Changing a nanobody against an Anaerosphaera protein

The starting design is a nanobody that lies across helices and loops of its target, a copper amine oxidase N-terminal domain-containing protein from Anaerosphaera (the sequence may cover just one domain). All structures here are modelled, and every effect on binding is a computed judgement of the interface rather than a measurement.

Target sequence: MKKKLFSLLLLFTLLLGISQPTNAQEPIKIWLNGEYLKTDVEPYIENNRTLVPVRVISENFGYEVLWDENSQKITIQDAEVHLELTIGITIAKGKSIDNKTLLLNLDEPAQIKNNRTFVPIRFIAEQFGVNVDWDGENRTVVIGDGYTKPTK

Starting nanobody: QVQLVESGGGLVQAGGSLRLSCAASGFIFRIIRVRWYRQAPGKEREWVAAIRFFSGRKYYADSVKGRFTISRDNAKNTVYLQMNSLKPEDTAVYYCNVKDKISESSFAEYWGQGTQVTVSA

A model of the two together, with the target as the first chain:
């Protein structure tokens, strides 16, 4: 009885060939402004929102990114742009050039995962003024221009 | 090597107009943004205007809003600063600053030599 069950289990495994899809087979990639980002920081989906690593993306747009551990605040800035996000908070602060504070809504709070800060991709689209898209076939978050679907 | 050349400066009476150009030569990989700065004698260099290339968004210091317009011509790798309703306090050397993305994780910043703008009363 046990020998037949073991043999049958082995045969089912081979016949079905449908082992569980492995999560490590196809990591989510980031296309950013003409190239794939070479990073170990992977986007993820939470509550039907795509969350993206804010530092690597912001720096690729040429912004300075500052982290304050005490206030749990990330600052994204240049001479003409100033944005502040606080971990766990869905309201970000922007400053206009004339130093007026703007309140900016996030679809999901800024959050830390694997020692990286993540934000909704909509925040990137709105605040950086760029198009964003999702290529489900190639599991790629598309930010900006120049993306052509792979034909492999 | 990238070289930036500003031009279009000169002497103009108050209320007049000038158009500054910032032209880049040499190999430009991918411009992230261009800024105009100015420096009056005895003063700190101050930011004037910027254009971010991916979005096309334009930004201006309060002192020039409504009078100055930044624009670009991608075919010529040239950025312009149209300066209208000029005032004596706009007298300065004007500089362009270009941030270029030269690799996946590297940037270069270039400065021009400046062009003099003098606005007489």
């Amino acid at each position: 009885m046990k020998k037949k069950l073991f043999s049958l289990l082995l045969l089912f495994t081979l016949l079905l060939g449908i082992s569980q899809p492995t999560n490590a087979q196809e990591p989510i990639k980031i296309w950013l402004n003409g190239e794939y980002l070479k990073t170990d920081v992977e986007p993820y989906i939470e509550n039907n929102r795509t969350l993206v690593p804010v530092r690597v993306i912001s720096e690729n747009f040429g912004y300075e990114v500052l982290w304050d551990e005490n206030s749990q605040k990330i600052t994204i800035q240049d001479a003409e742009v100033h944005l502040e996000l606080t971990i766990g908070i869905t309201i970000a602060k922007g400053k206009s050039i004339d130093n007026k504070t703007l309140l900016l809504n996030l679809d999901e709070p800024a959050q830390i995962k694997n020692n990286r800060t993540f934000v909704p991709i909509r925040f990137i689209a709105e605040q950086f003024g760029v198009n964003v898209d999702w290529d489900g076939e190639n599991r790629t978050v598309v930010i900006g221009d120049g993306y052509t679907k792979p034909t492999k | 090597q990238v070289q930036l050349v500003e031009s279009g400066g000169g002497l103009v009476q108050a209320g007049g107009s000038l158009r500054l150009s910032c032209a880049a030569s040499g190999f430009i990989f991918r411009i992230i943004r261009v800024r105009w700065y100015r420096q009056a004698p005895g003063k700190e260099r101050e930011w004037v205007a910027a254009i971010r290339f991916f979005s096309g968004r334009k930004y201006y210091a309060d002192s020039v809003k409504g009078r100055f317009t930044i624009s670009r011509d991608n075919a010529k790798n040239t950025v312009y600063l149209q300066m209208n309703s000029l005032k004596p306090e706009d007298t300065a050397v004007y500089y362009c600053n270009v941030k270029d993305k030269i690799s996946e994780s590297s940037f270069a910043e270039y400065w021009g030599q400046g062009t003099q703008v003098t606005v007489s009363a």

Numbering runs sequentially along each chain, with no antibody scheme. The binder's Arg33, Arg35 and Arg52 form salt bridges in an acidic loop of the target containing Asp78 and Glu80. The binder's CDR2 also reaches the helical target residues Glu126 and Gln127, while CDR3 runs past the target's Glu35, Lys38 and Asn60.

Step 1. In the binder, Phe54 of CDR2 packs against the target's Asn33 and Phe61. In CDR3, Glu104 rests on the target's Lys38 and hydrogen-bonds to its backbone, while Ser105 has no steady contact. What happens with isoleucine in place of Phe54, glutamine in place of Glu104 and glycine in place of Ser105? Result: Predicted binding is much stronger, and all three changes are carried forward. Ile54 keeps the same partners. Gln104 packs along the target's Glu35, Leu37 and Lys38 and bonds to the backbone of Tyr36 and Lys38. Gly105 grazes the target's Asn60, whose backbone gains a hydrogen bond from the binder's Lys101. A neutral amide may suit the neighborhood of Glu35 better than an acid, but no single change can be credited.

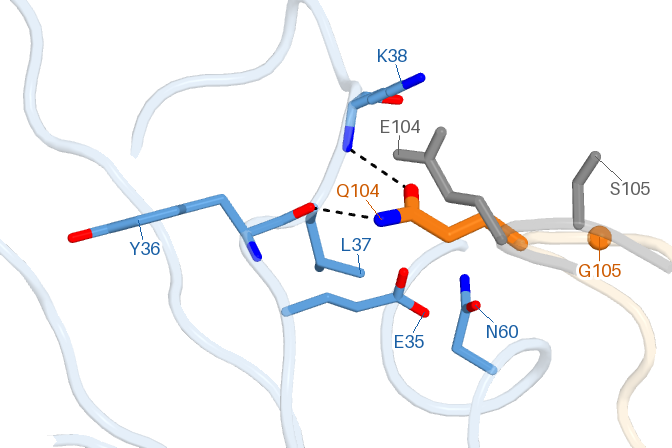
Glutamine in place of Glu104 and glycine in place of Ser105, with old side chains gray, new ones orange, and the target's Glu35 to Lys38 and Asn60 blue. Here and below, any dashes link polar atoms that lie close in one sampled model; the text goes by what most predictions agree on, which may be fewer bonds.

Step 2. The binder's Tyr59, in CDR2, packs against the target's Glu80 and Val81. How does histidine fare in its place? Result: Predicted binding is far weaker, so tyrosine stays. The model cannot place this variant with confidence. The smaller, more polar ring may cover that patch poorly.

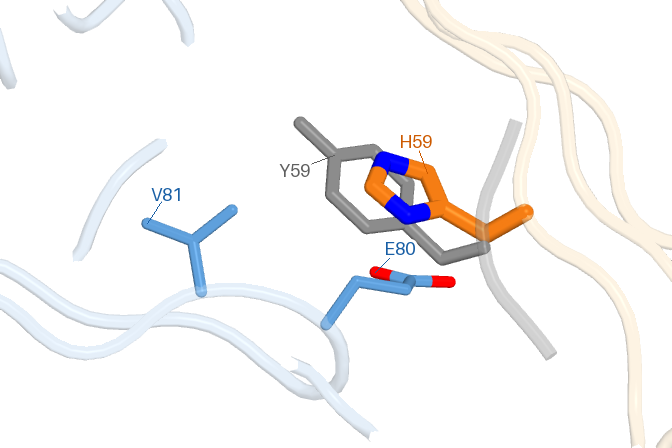
Histidine in place of Tyr59, beside the target's Glu80 and Val81.

Step 3. The binder's Arg33, in CDR1, forms a salt bridge with the target's Asp78. What follows from asparagine in its place? Result: The change is dropped, as predicted binding is much weaker. No reliable pose emerges, leaving it unclear whether the lost charge matters or asparagine itself fits badly here.

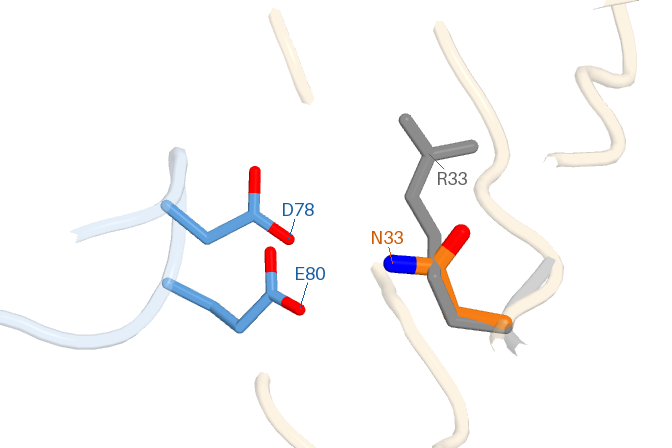
Asparagine in place of Arg33, laid onto the earlier pose near the target's Asp78 and Glu80.

Step 4. The binder's Arg52, in CDR2, bridges to the target's Asp78 and Glu80, bonds to the Phe61 backbone, and both bonds to and packs against Tyr63. Its Arg33 pairs with Asp78, and its Tyr59 covers Glu80 and Val81. What about glycine in place of both Arg33 and Arg52, with asparagine in place of Tyr59? Result: Predicted binding is far weaker than for the best design so far, which stands. The variant has no dependable placement. Removing so much charge and bulk around the acidic loop is a plausible cause, though the changes cannot be separated.

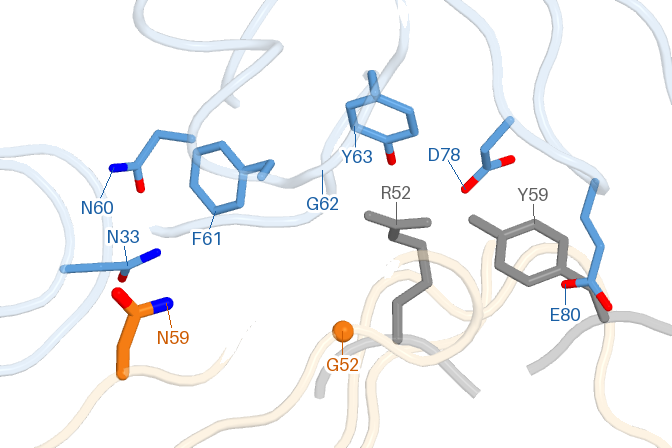
Glycine in place of Arg52 and asparagine in place of Tyr59, with target residues including Phe61, Tyr63, Asp78 and Glu80.

Step 5. The binder's Arg57, in CDR2, hydrogen-bonds to the backbone of the target's Glu126 and Gln127. What does valine do in its place? Result: It makes predicted binding much weaker and is not kept. Val57 has no steady contact, and bonds from the binder's Arg52 to Tyr63 and Lys101 to the Asn60 backbone also disappear. Arginine's long, hydrogen-donating side chain probably anchors this edge of the interface, which valine cannot do.

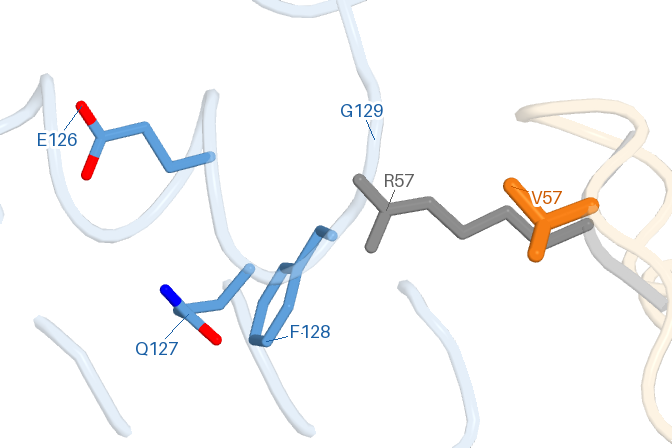
Valine in place of Arg57, with the target's Glu126 to Gly129.

Step 6. The binder's Ala50, at the start of CDR2, packs against the target's Glu80. How does proline compare in its place? Result: Predicted binding becomes far weaker, and alanine remains. There is no trustworthy pose to inspect, but proline restricts the backbone and lacks an amide hydrogen, so it may distort the strand facing Glu80.

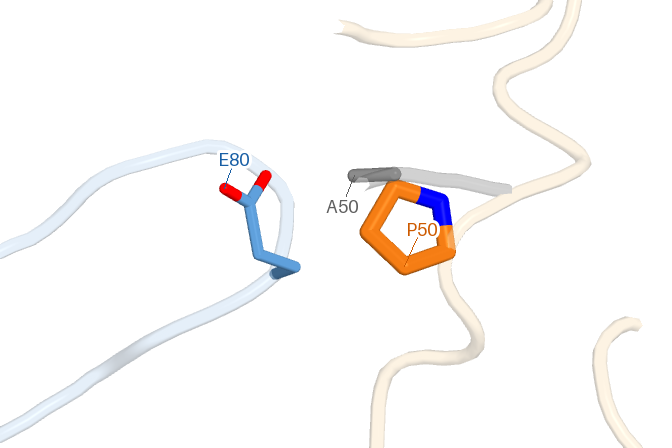
Proline in place of Ala50, laid onto the earlier pose beside the target's Glu80.

Step 7. The binder's Ser55, in CDR2, sits against the target's Gly129. What is the effect of threonine in its place? Result: Predicted binding is weaker, so serine is retained. Thr55 still touches Gly129. The extra methyl group may be awkward so near the target's backbone, although the contacts show no cause.

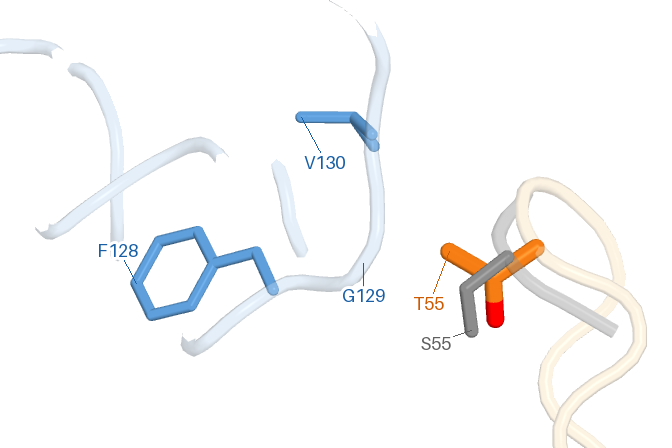
Threonine in place of Ser55, with the target's Phe128, Gly129 and Val130.

Step 8. The binder's Ile28, in CDR1, has no steady contact with the target. What comes of threonine in its place? Result: Predicted binding is stronger, and this becomes the best design so far. Thr28 also stays clear of the target, so contacts do not explain the gain. A more polar residue might suit this part of the loop.

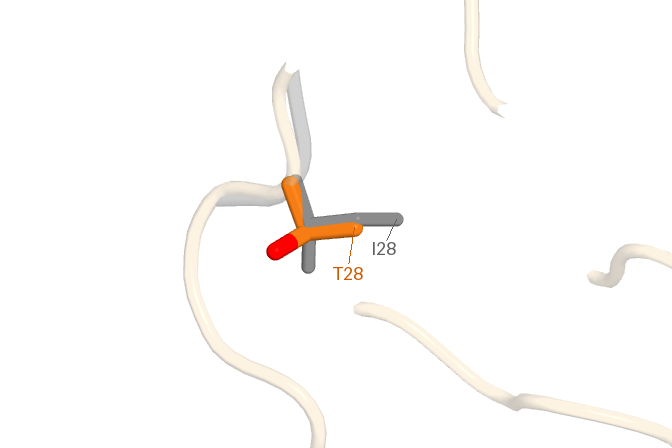
Threonine in place of Ile28, with no target residue close enough to be drawn.

Step 9. The binder's Ile32, in CDR1, only brushes the target's Phe61 and Gly62. What happens with leucine in its place? Result: Isoleucine stays, because predicted binding is weaker with leucine. Leu32 packs against Phe61 and Gly62, and the binder's Arg33 regains a bridge to Asp78 that had faded. At Gly62, the binder's Lys99 gains packing while its Phe107 loses it. Leucine may displace its neighbors; added contact alone does not ensure a better prediction.

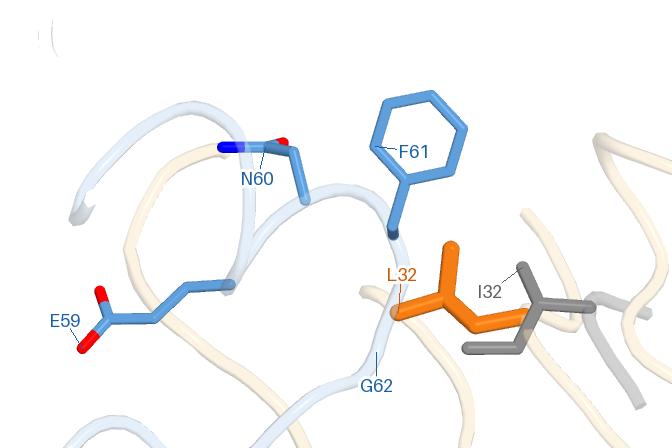
Leucine in place of Ile32, facing the target's Glu59 to Gly62.

Step 10. The binder's Gln104 lies along the target's Glu35, Leu37 and Lys38, bonding to the backbone of Tyr36 and Lys38. How does histidine do in its place? Result: Predicted binding is much weaker, and glutamine is kept. His104 touches and bonds to Glu35 alone. The binder's Lys101 loses a bond to the target's Asn60, while its Arg30 gains bonds there and its Ile54 reaches Val130. The rigid ring probably cannot match the way glutamine's flexible amide meets the loop backbone.

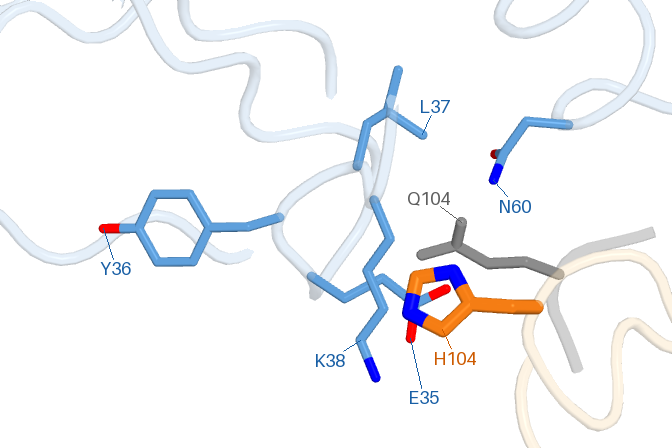
Histidine in place of Gln104, with the target's Glu35 to Lys38 and Asn60.

Step 11. In the best design so far, the binder's Arg33 makes only glancing contact with the target's Asp78. What about valine in its place? Result: Predicted binding is stronger, and valine is carried forward. Val33 lightly touches Asp78 and Glu80, the binder's Lys99 forms a salt bridge with Asp78, and its Phe107 packs against the target's Glu59. A charge at 33 thus appears dispensable. Valine's branched, strand-favoring shape may suit the site better than asparagine's did, though the two were tried in slightly different designs.

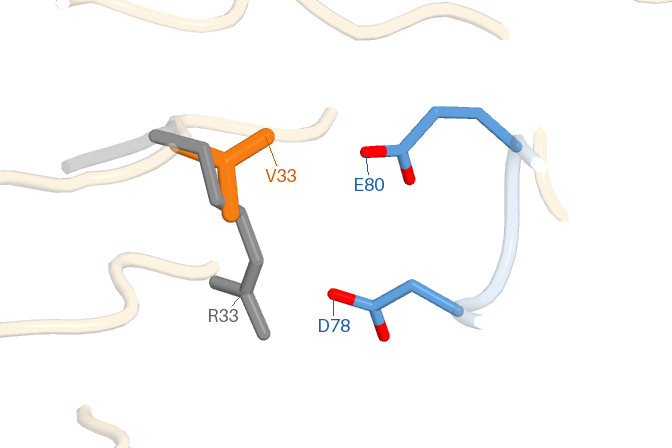
Valine in place of Arg33, near the target's Asp78 and Glu80.

Step 12. The binder's Arg52 bridges to the target's Asp78 and Glu80 and also engages Phe61 and Tyr63. What does lysine do in its place? Result: The change gives stronger predicted binding and a new best design so far. Lys52 keeps the salt bridges and packs against Glu80, as the binder's Arg35 now does too. The contacts with Phe61 and Tyr63 go, along with the bridge from the binder's Lys99 to Asp78. Positive charge seems to be what counts, and a slimmer side chain may deliver it more comfortably.

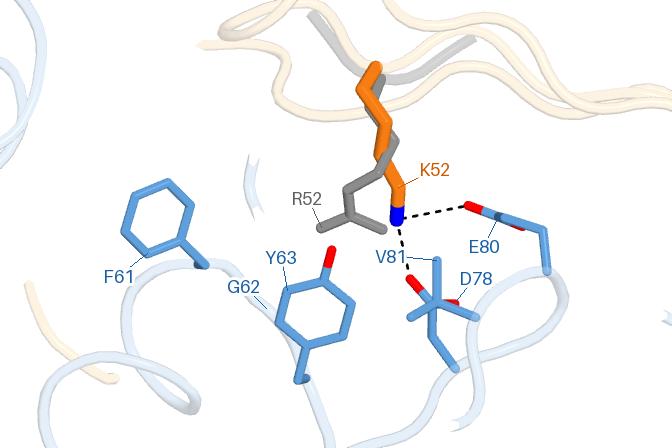
Lysine in place of Arg52, with target residues including Phe61, Tyr63, Asp78 and Glu80.

Step 13. The binder's Tyr59 still rests on the target's Glu80 and Val81. How does arginine fare in its place? Result: Far weaker predicted binding rules it out. The model finds no convincing pose. Although Glu80 is acidic, another positive charge apparently cannot replace the ring's packing.

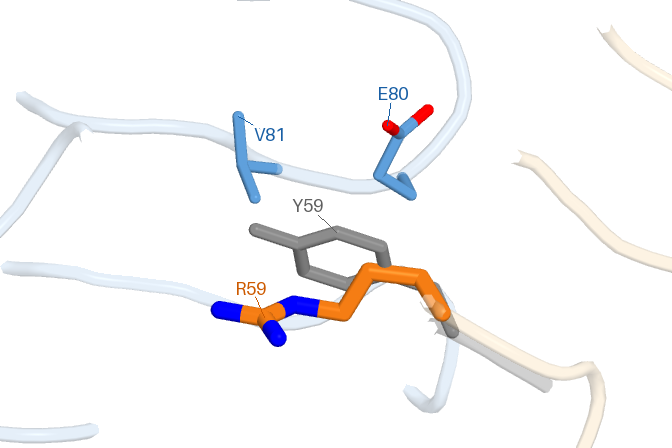
Arginine in place of Tyr59, beside the target's Glu80 and Val81.

Step 14. What happens with serine in place of the binder's Tyr59, against the same Glu80 and Val81 of the target? Result: Predicted binding is much weaker, and tyrosine stays. Ser59 touches Glu80 but misses Val81. The binder's Lys52 gains contact with Tyr63, but its Arg35 stops packing against Ala79 and Glu80, and its Arg30 against the target's Asn33. A hydroxyl without the large ring seems insufficient.

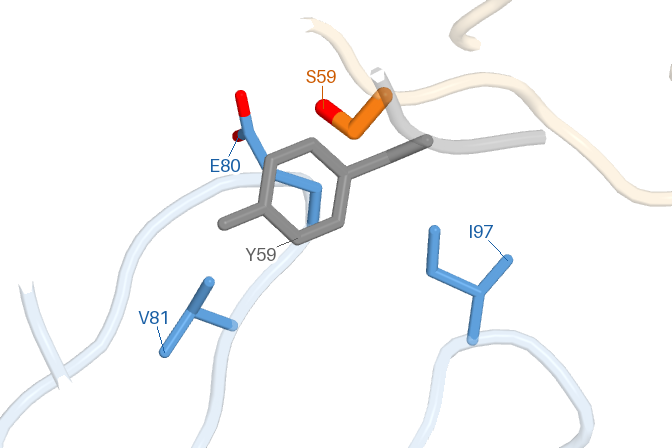
Serine in place of Tyr59, with the target's Glu80, Val81 and Ile97.

Step 15. The binder's Ile32 brushes the target's Phe61 and Gly62, its Tyr59 covers Glu80 and Val81, and its Gln104 engages the stretch from Glu35 to Lys38. What follows from leucine in place of Ile32, glutamate in place of Tyr59 and leucine in place of Gln104? Result: Together they make predicted binding far weaker, and none is kept. No pose is reliable. The new glutamate may repel Glu80, and a leucine side chain at 104 cannot hydrogen-bond, but the blame cannot be apportioned.

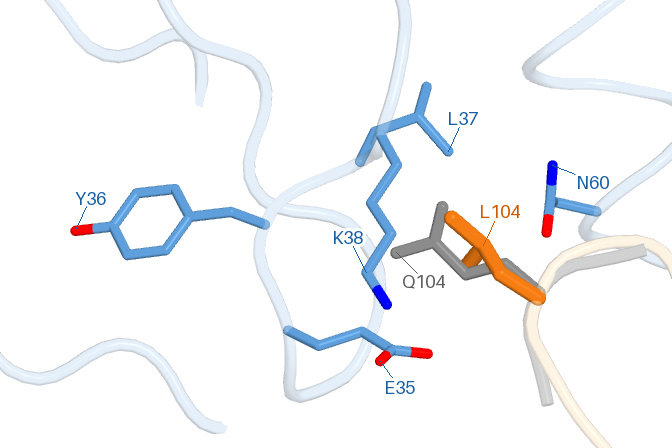
Leucine in place of Gln104, laid onto the earlier pose with the target's Glu35 to Lys38 and Asn60.

The best design overall comes from step 12 and carries Thr28, Val33, Lys52, Ile54, Gln104 and Gly105. Its interface is modelled with confidence, and its predicted binding is much stronger than the starting design's.

Final nanobody: QVQLVESGGGLVQAGGSLRLSCAASGFTFRIIVVRWYRQAPGKEREWVAAIKFISGRKYYADSVKGRFTISRDNAKNTVYLQMNSLKPEDTAVYYCNVKDKISQGSFAEYWGQGTQVTVSA

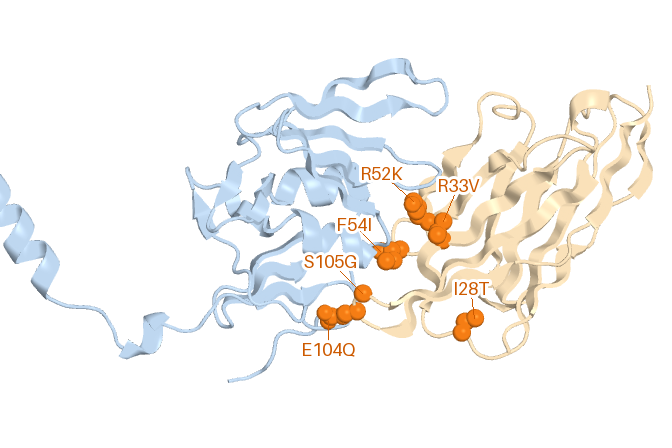
The final complex, with the target pale blue, the binder pale orange and side chains that differ from the start as orange spheres.

For this target, the predictions favor meeting Asp78 and Glu80 with positive charge from the binder's Arg35 and Lys52, surrounded by packing from its Trp47, Ala50 and Tyr59. The tyrosine, which also covers the target's Val81, outdoes every replacement tried. At the edges, they favor long hydrogen-bonding side chains that reach target backbone: Arg57 for Glu126 and Gln127, and Gln104 for Tyr36 and Lys38. The binder's Arg30, Ile54, Lys99, Lys101, Gly105 and Phe107 complete the modelled interface around the target's Asn33 and Asn60 to Gly62, though none was changed alone.

Elsewhere in the binder, the predictions prefer threonine at 28, isoleucine at 32, valine at 33 and serine at 55. They argue against asparagine at 33, proline at 50, valine at 57, histidine at 104, and trading the ring at 59 for a smaller or charged side chain.